# Designing a nanobody against an LSM domain protein

The target is an LSM domain protein: MTYDEVKRFLHKKIIVTDIDGNRIKGIFTNTVSEYDTSSGKEEIELDAGKVFYGIPLDEIKDIIEIK

The starting nanobody, numbered sequentially along its chain: QVQLQESGGGLVQAGGSLRLSCAASERTDSIATVGWFRQGPGKEREFAAAILLRLGTTYYADSVKGRFTISRDNDKNTVYLQMNSLKPDDTAVYYCAARTARGVDGLSDENEYDYWGQGTQVTVSS

All structures and binding effects described here are computed predictions, not measurements.

## 1. Positions 56 and 103

Is a mutant with p.Gly56Val in the binder's CDR2 loop and p.Gly103Glu in CDR3 better, worse or tied?

Result: Predicted to be worse. Both substitutions put side chains on flexible glycines, which may restrict the loops. Neither design can be placed reliably on the target, so contacts offer no explanation. The starting nanobody is still the current lead.

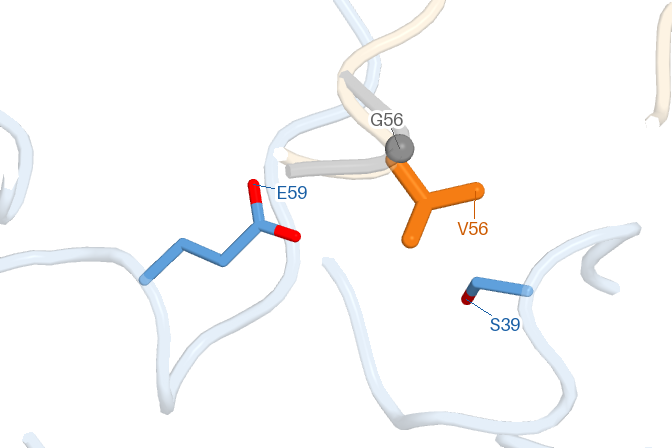
Binder p.Gly56Val, with the old residue gray, the new one orange, and target Ser39 and Glu59 blue. Here and below, any dashes link polar atoms that lie close in one sampled model; some don't hold up in repeat predictions, and the text doesn't count them.

## 2. Positions 33, 56, 104 and 107

What should we expect from p.Thr33Pro in CDR1, p.Gly56Arg in CDR2, and p.Val104Ile and p.Leu107Val in CDR3?

Result: Binding is expected to diminish. Proline constrains the backbone, arginine adds charge, and the CDR3 substitutions resize hydrophobic side chains. With no dependable model of the complex, we cannot single out a cause.

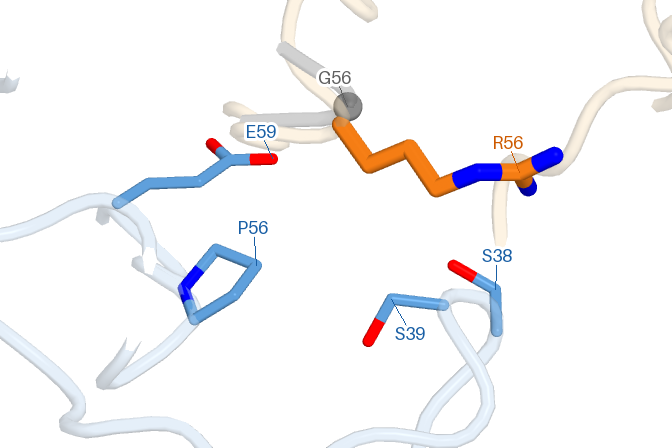
Binder p.Gly56Arg with target Ser38, Ser39, Pro56 and Glu59.

## 3. Positions 57 and 104

How might p.Thr57Tyr in CDR2 and p.Val104Tyr in CDR3 affect recognition of the target?

Result: Predicted recognition suffers. Two compact, branched side chains become large aromatic ones. The bulk may be hard to accommodate, but the binding geometry is too uncertain to tell.

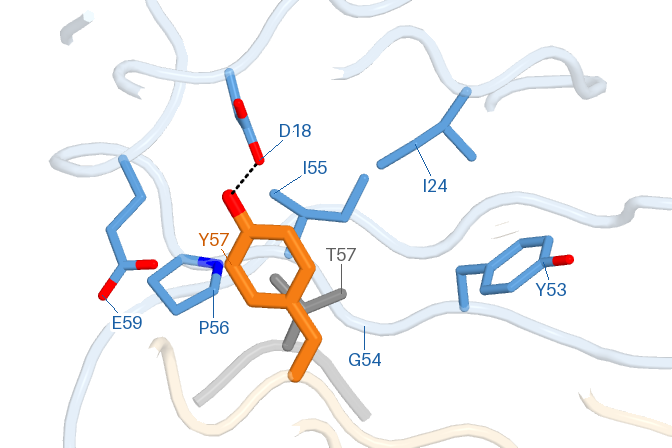
Binder p.Thr57Tyr with target residues including Tyr53, Gly54 and Glu59.

## 4. Positions 57 and 104

Would you call p.Thr57Asp with p.Val104Thr better, worse or a tie?

Result: Worse, by prediction. CDR2 gains a negative charge, while CDR3 trades a methyl group for a hydroxyl. No trustworthy contacts show which matters.

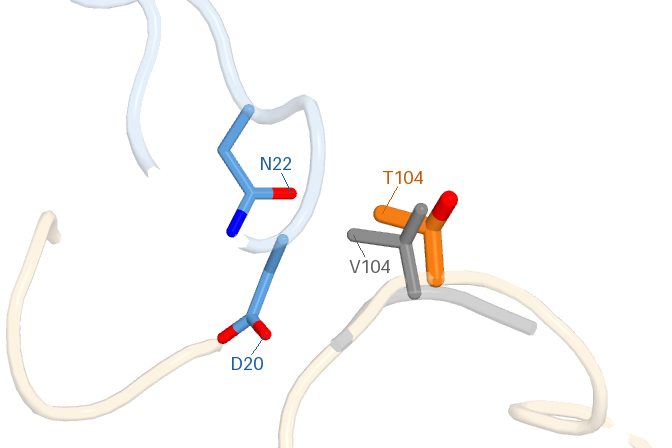
Binder p.Val104Thr with target Asp20 and Asn22, the old binder laid onto the new pose.

## 5. Positions 28, 100, 102 and 108

What happens to binding with p.Thr28Ser in CDR1 and p.Thr100Glu, p.Arg102Lys and p.Ser108Asp in CDR3?

Result: Predicted binding is about unchanged. Two substitutions are conservative and two make CDR3 more acidic. The nanobody still finds no well-defined position, and none of them is kept.

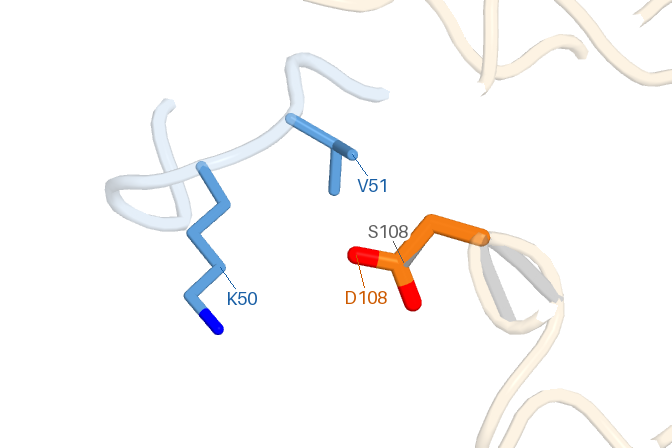
Binder p.Ser108Asp with target Lys50 and Val51.

## 6. Positions 55 and 56

Can you work out how recognition responds to p.Leu55Glu and p.Gly56His, neighbours in CDR2?

Result: Recognition is predicted to suffer. A hydrophobic side chain turns acidic and a glycine gains a ring, but the modelled complex is too doubtful to explain the decline.

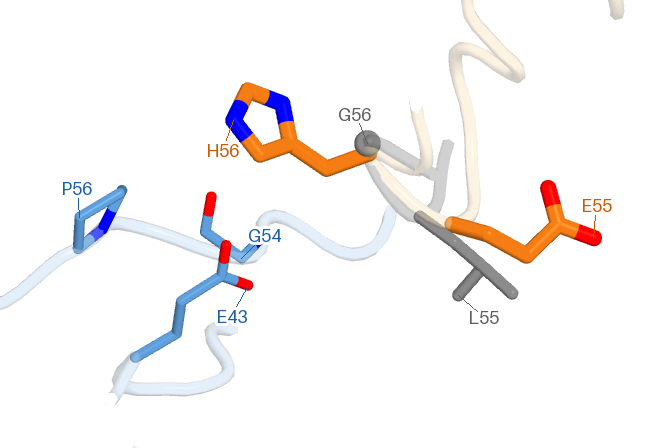
Binder p.Leu55Glu and p.Gly56His with target Glu43, Gly54 and Pro56, the old binder laid onto the new pose.

## 7. Positions 56 and 59

Better, worse or tie: where do p.Gly56Trp and p.Tyr59Glu together fall?

Result: The prediction is worse. CDR2 gains a bulky aromatic group at one position and exchanges another for an acid. How either meets the target is unresolved.

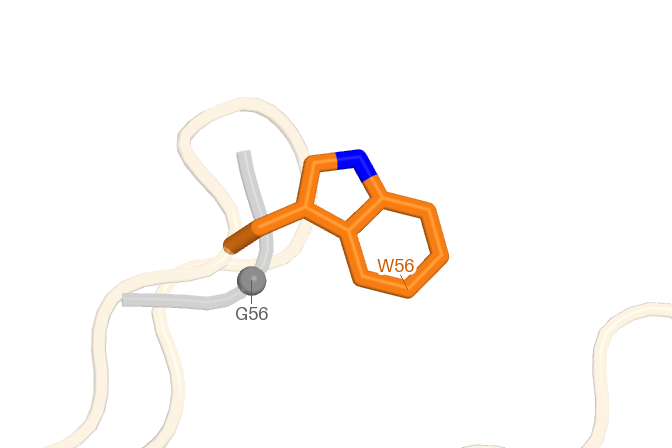
Binder p.Gly56Trp, the old binder laid onto the new pose, with no target residue close enough to draw.

## 8. Position 103

What is the likely outcome of p.Gly103Glu alone?

Result: Weaker binding is predicted. This isolates one substitution from the first mutant and shows that it is unfavorable by itself. Added charge or lost CDR3 flexibility could be responsible, though no reliable contacts support either idea.

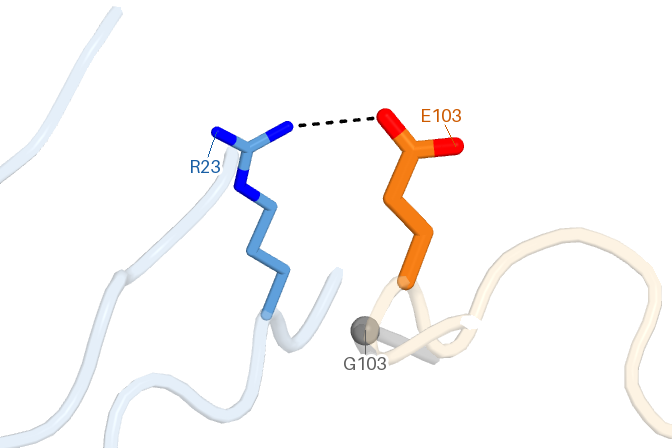
Binder p.Gly103Glu with target Arg23, the old binder laid onto the new pose.

## 9. Positions 55, 58, 59 and 103

What becomes of recognition with p.Leu55Arg, p.Thr58Glu and p.Tyr59Arg in CDR2, plus p.Gly103Val in CDR3?

Result: Modelled recognition declines. CDR2 takes on three charged side chains as CDR3 loses its glycine. The placement stays uncertain, and the effects cannot be separated.

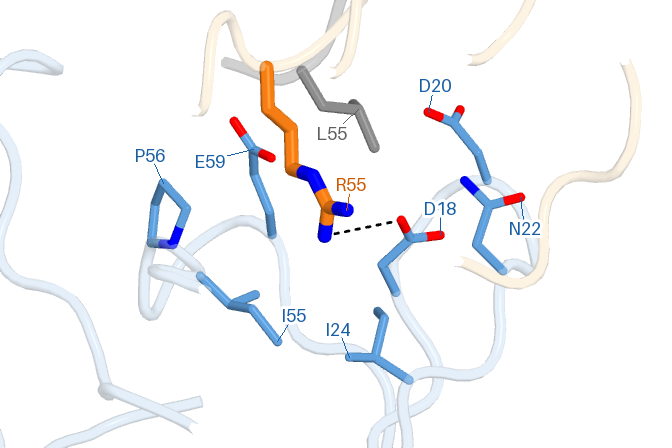
Binder p.Leu55Arg with target residues including Asp18, Asp20 and Glu59.

## 10. Positions 59 and 104

How would you rate p.Tyr59Pro in CDR2 with p.Val104Phe in CDR3: better, worse or tied?

Result: A predicted tie. Unlike the current lead, this mutant has interpretable contacts: binder Pro59 rests against target Tyr53, and binder Phe104 against target Asn22 and Ile24. Both patches appear to accept nonpolar rings, but there is no overall advantage, and the pair is set aside.

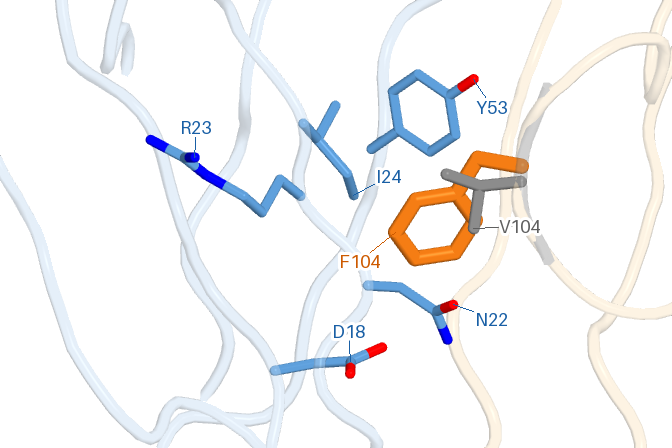
Binder p.Val104Phe with target residues including Asn22, Ile24 and Tyr53.

## 11. Positions 28 and 103

What do you expect of p.Thr28Ser in CDR1 with p.Gly103Ser in CDR3?

Result: Computed binding diminishes. There are no firm contacts to consult. Still, every mutant replacing binder Gly103 has fared worse, even with small serine, which hints that the loop benefits from glycine's flexibility.

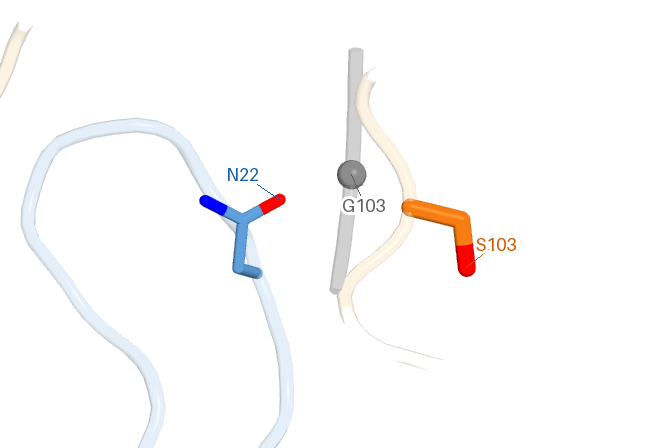
Binder p.Gly103Ser with target Asn22.

## 12. Positions 32 and 101

How well does the nanobody recognise its target with p.Ala32Lys in CDR1 and p.Ala101Glu in CDR3?

Result: Less well, according to the prediction. Two small alanines become long, charged residues. Without a credible bound arrangement, the reason remains open.

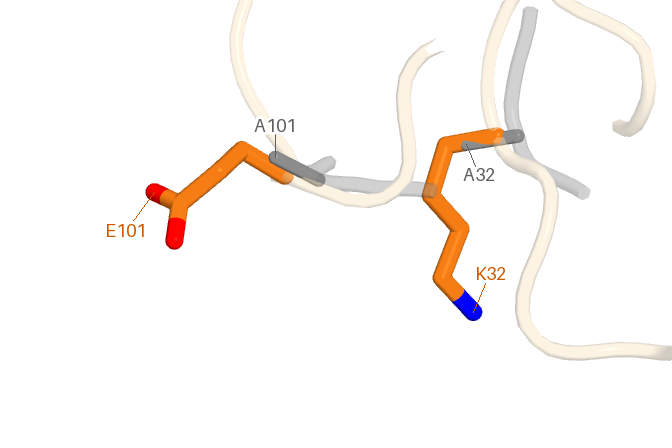
Binder p.Ala32Lys and p.Ala101Glu, with no target residue near enough to draw.

## 13. Positions 58 and 108

Does p.Thr58Arg in CDR2 with p.Ser108Ala in CDR3 come out better, worse or level?

Result: Predicted to be worse. One loop gains a long, positive side chain and the other loses a hydroxyl, with no clear contacts to account for the drop. The starting nanobody remains the current lead.

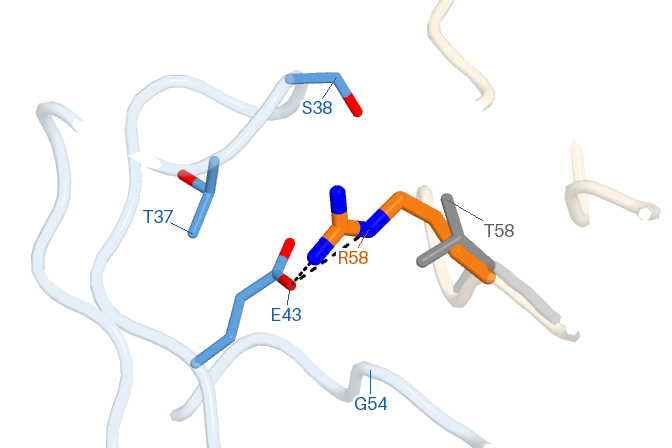
Binder p.Thr58Arg with target Thr37, Ser38, Glu43 and Gly54.

## 14. Positions 58 and 59

What binding outcome would you expect from p.Thr58His and p.Tyr59Phe in CDR2?

Result: Improved binding is predicted. The previously uncertain complex now has a defined arrangement. Binder His58 hydrogen-bonds to target Glu43 and lies against target Gly54, with which it also shares a backbone-to-backbone hydrogen bond. Binder Phe59 sits against target Tyr53.

Histidine offers a flat ring and a hydrogen-bond donor, plausibly suiting a glycine surface beside a carboxylate. Phenylalanine keeps tyrosine's ring without its polar hydroxyl. Neither substitution can take sole credit, and both go forward in the current lead.

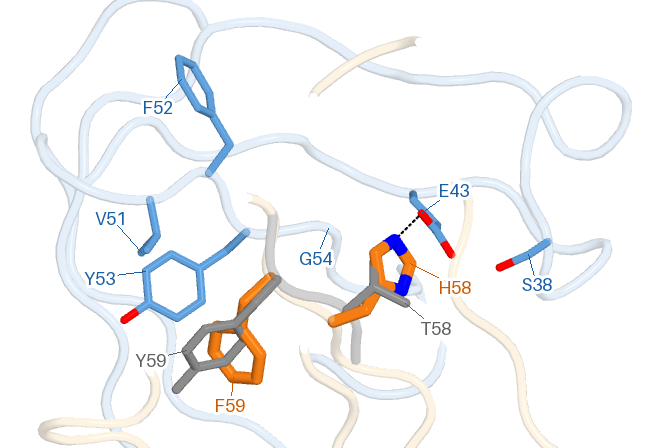
Binder p.Thr58His and p.Tyr59Phe with target residues including Glu43, Tyr53 and Gly54.

## 15. Position 56

What might p.Gly56Tyr in CDR2 do to recognition?

Result: Predicted recognition improves greatly. Binder Gly56 offers only a backbone hydrogen bond to target Glu59. Tyr56 preserves it, nestles against target Ser38 and Ser39, and hydrogen-bonds to both the side chain and backbone of Ser38. Nearby, the backbone of binder Thr57 gains a hydrogen bond to target Glu59, and binder His58 gains one to the backbone of target Gly54. Binder Arg54 loses its packing against target Asp20.

This substitution stands alone, so it earns the credit and joins the current lead. Its ring probably covers the serine loop while positioning the hydroxyl to bond. Valine, arginine, histidine and tryptophan lack that geometry, although their mutants also carry other substitutions and lack His58 and Phe59.

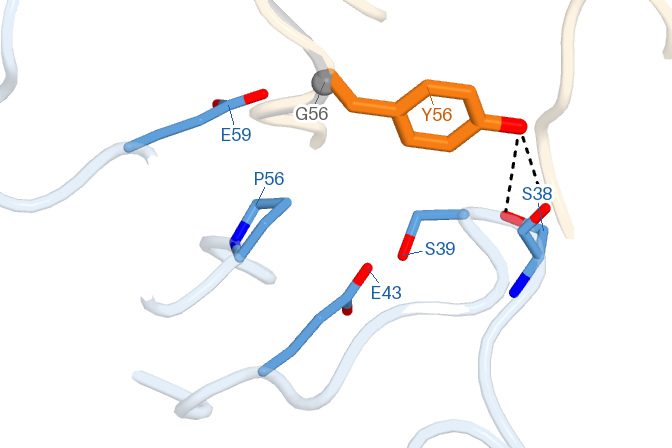
Binder p.Gly56Tyr with target Ser38, Ser39, Glu43, Pro56 and Glu59.

## 16. Positions 32, 57, 102 and 104

Take p.Ala32His in CDR1, p.Thr57Gly in CDR2, and p.Arg102Lys and p.Val104Ile in CDR3: better, worse or tie?

Result: Better, by prediction. Binder positions 32 and 102 make no persistent target contact before or after. Binder Ile104 meets target Asn22 and Ile24, just as valine does. Binder Gly57 gives up threonine's hydrogen bonds to target Glu59 and only grazes target Tyr53, Gly54 and Glu59.

Its neighbours, however, gain packing: binder Tyr56 against target Pro56, binder His58 against target Glu43, and binder Phe59 against target Val51. His58 also loses its recently added hydrogen bond to target Gly54. Perhaps glycine lets CDR2 settle more snugly, but no mutant isolates that effect. All four substitutions enter the current lead.

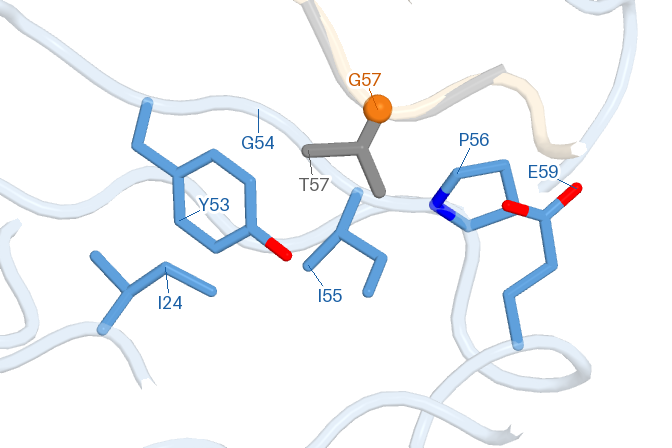
Binder p.Thr57Gly with target residues including Tyr53, Gly54, Pro56 and Glu59.

## 17. Positions 52, 55, 57 and 104

How does recognition respond to p.Leu52Ser, p.Leu55Trp and p.Gly57Leu in CDR2, with p.Ile104Thr in CDR3?

Result: Predicted recognition suffers severely. In the current lead, binder Leu52 brushes target Asp18 and Asn22, while binder Leu55 fits against target Asp18, Ile19, Asp20 and Glu59. The mutant no longer has a reliable placement. Tryptophan and leucine may crowd positions 55 and 57, and threonine offers target Ile24 less nonpolar surface. These possibilities cannot be disentangled, and the current lead stands.

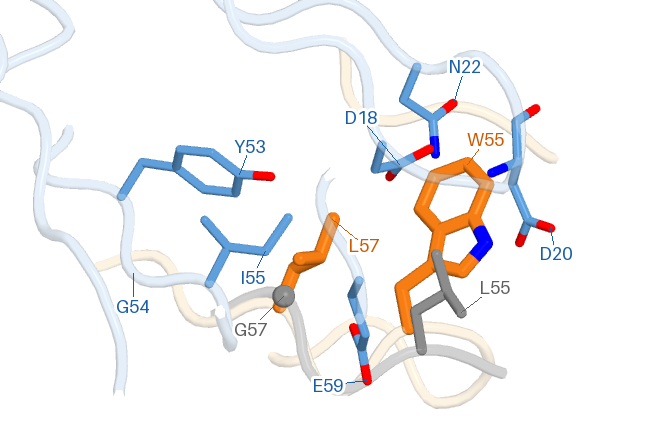
Binder p.Leu55Trp and p.Gly57Leu with target residues including Asp18, Asp20 and Glu59, the mutant laid onto the earlier design's pose.

## 18. Positions 54, 56, 57 and 59

What should we expect from p.Arg54Asn, p.Tyr56Thr, p.Gly57Ala and p.Phe59Tyr, all in CDR2?

Result: Greatly diminished binding is predicted. The mutant's position on the target is unresolved, so we must reason from the old contacts. Neutral asparagine cannot reproduce binder Arg54's salt bridge to target Asp20, and threonine is probably too short to replace binder Tyr56 at the serine loop. Alanine adds a methyl where glycine skims the target, and tyrosine restores a hydroxyl to the ring beside target Val51 and Tyr53. Any of these could contribute, and none is kept.

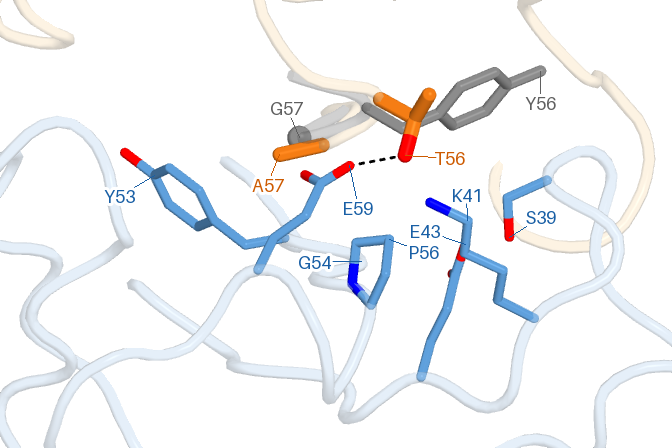
Binder p.Tyr56Thr and p.Gly57Ala with target residues including Ser39, Gly54, Pro56 and Glu59.

## What does this target want from a binder?

The best design overall is mutant 16, predicted to bind far better than the start and with a confidently modelled interface. It carries p.Ala32His, p.Gly56Tyr, p.Thr57Gly, p.Thr58His, p.Tyr59Phe, p.Arg102Lys and p.Val104Ile.

Its sequence is: QVQLQESGGGLVQAGGSLRLSCAASERTDSIHTVGWFRQGPGKEREFAAAILLRLYGHFYADSVKGRFTISRDNDKNTVYLQMNSLKPDDTAVYYCAARTAKGIDGLSDENEYDYWGQGTQVTVSS

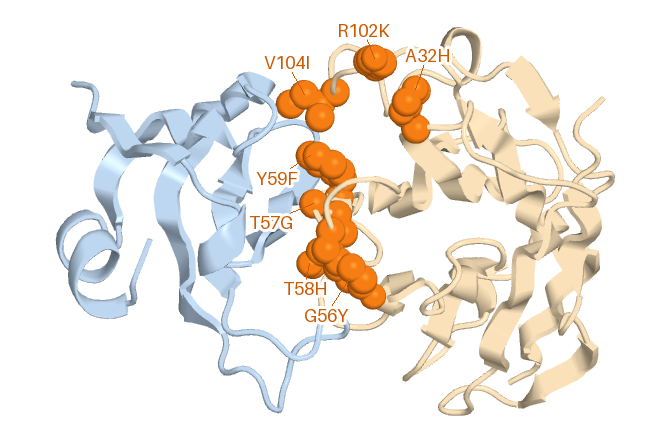
The whole final complex, target pale blue and binder pale orange, with side chains that differ from the start as orange spheres.

The predictions favor an interface carried by CDR2. The clearest preference is for tyrosine at binder position 56, reaching target Ser38, Ser39 and Pro56. Around it, the favored design has a positive charge at 54 for target Asp20, leucine at 55 against target residues 18 to 20, a hydrogen-bonding histidine at 58 for target Glu43 and Gly54, and a nonpolar ring at 59 for target Val51 and Tyr53. In CDR3, an aliphatic side chain at 104 covers target Asn22 and Ile24.

The unchanged framework contributes too. Binder Phe47 touches target Val51, binder Tyr60 pairs backbones with target Phe52, and binder Asp62 and Lys65 lie against that same residue. Lys65 also forms a salt bridge with target Glu45, and the backbone of binder Ile70 hydrogen-bonds to target Ser38.

The predictions argue against replacing binder Gly103, especially with glutamate. More tentatively, because these substitutions come only in groups, they disfavor losing Arg54 or Tyr56, putting charge or extra bulk at 55, enlarging 57, or placing threonine or tyrosine at 104.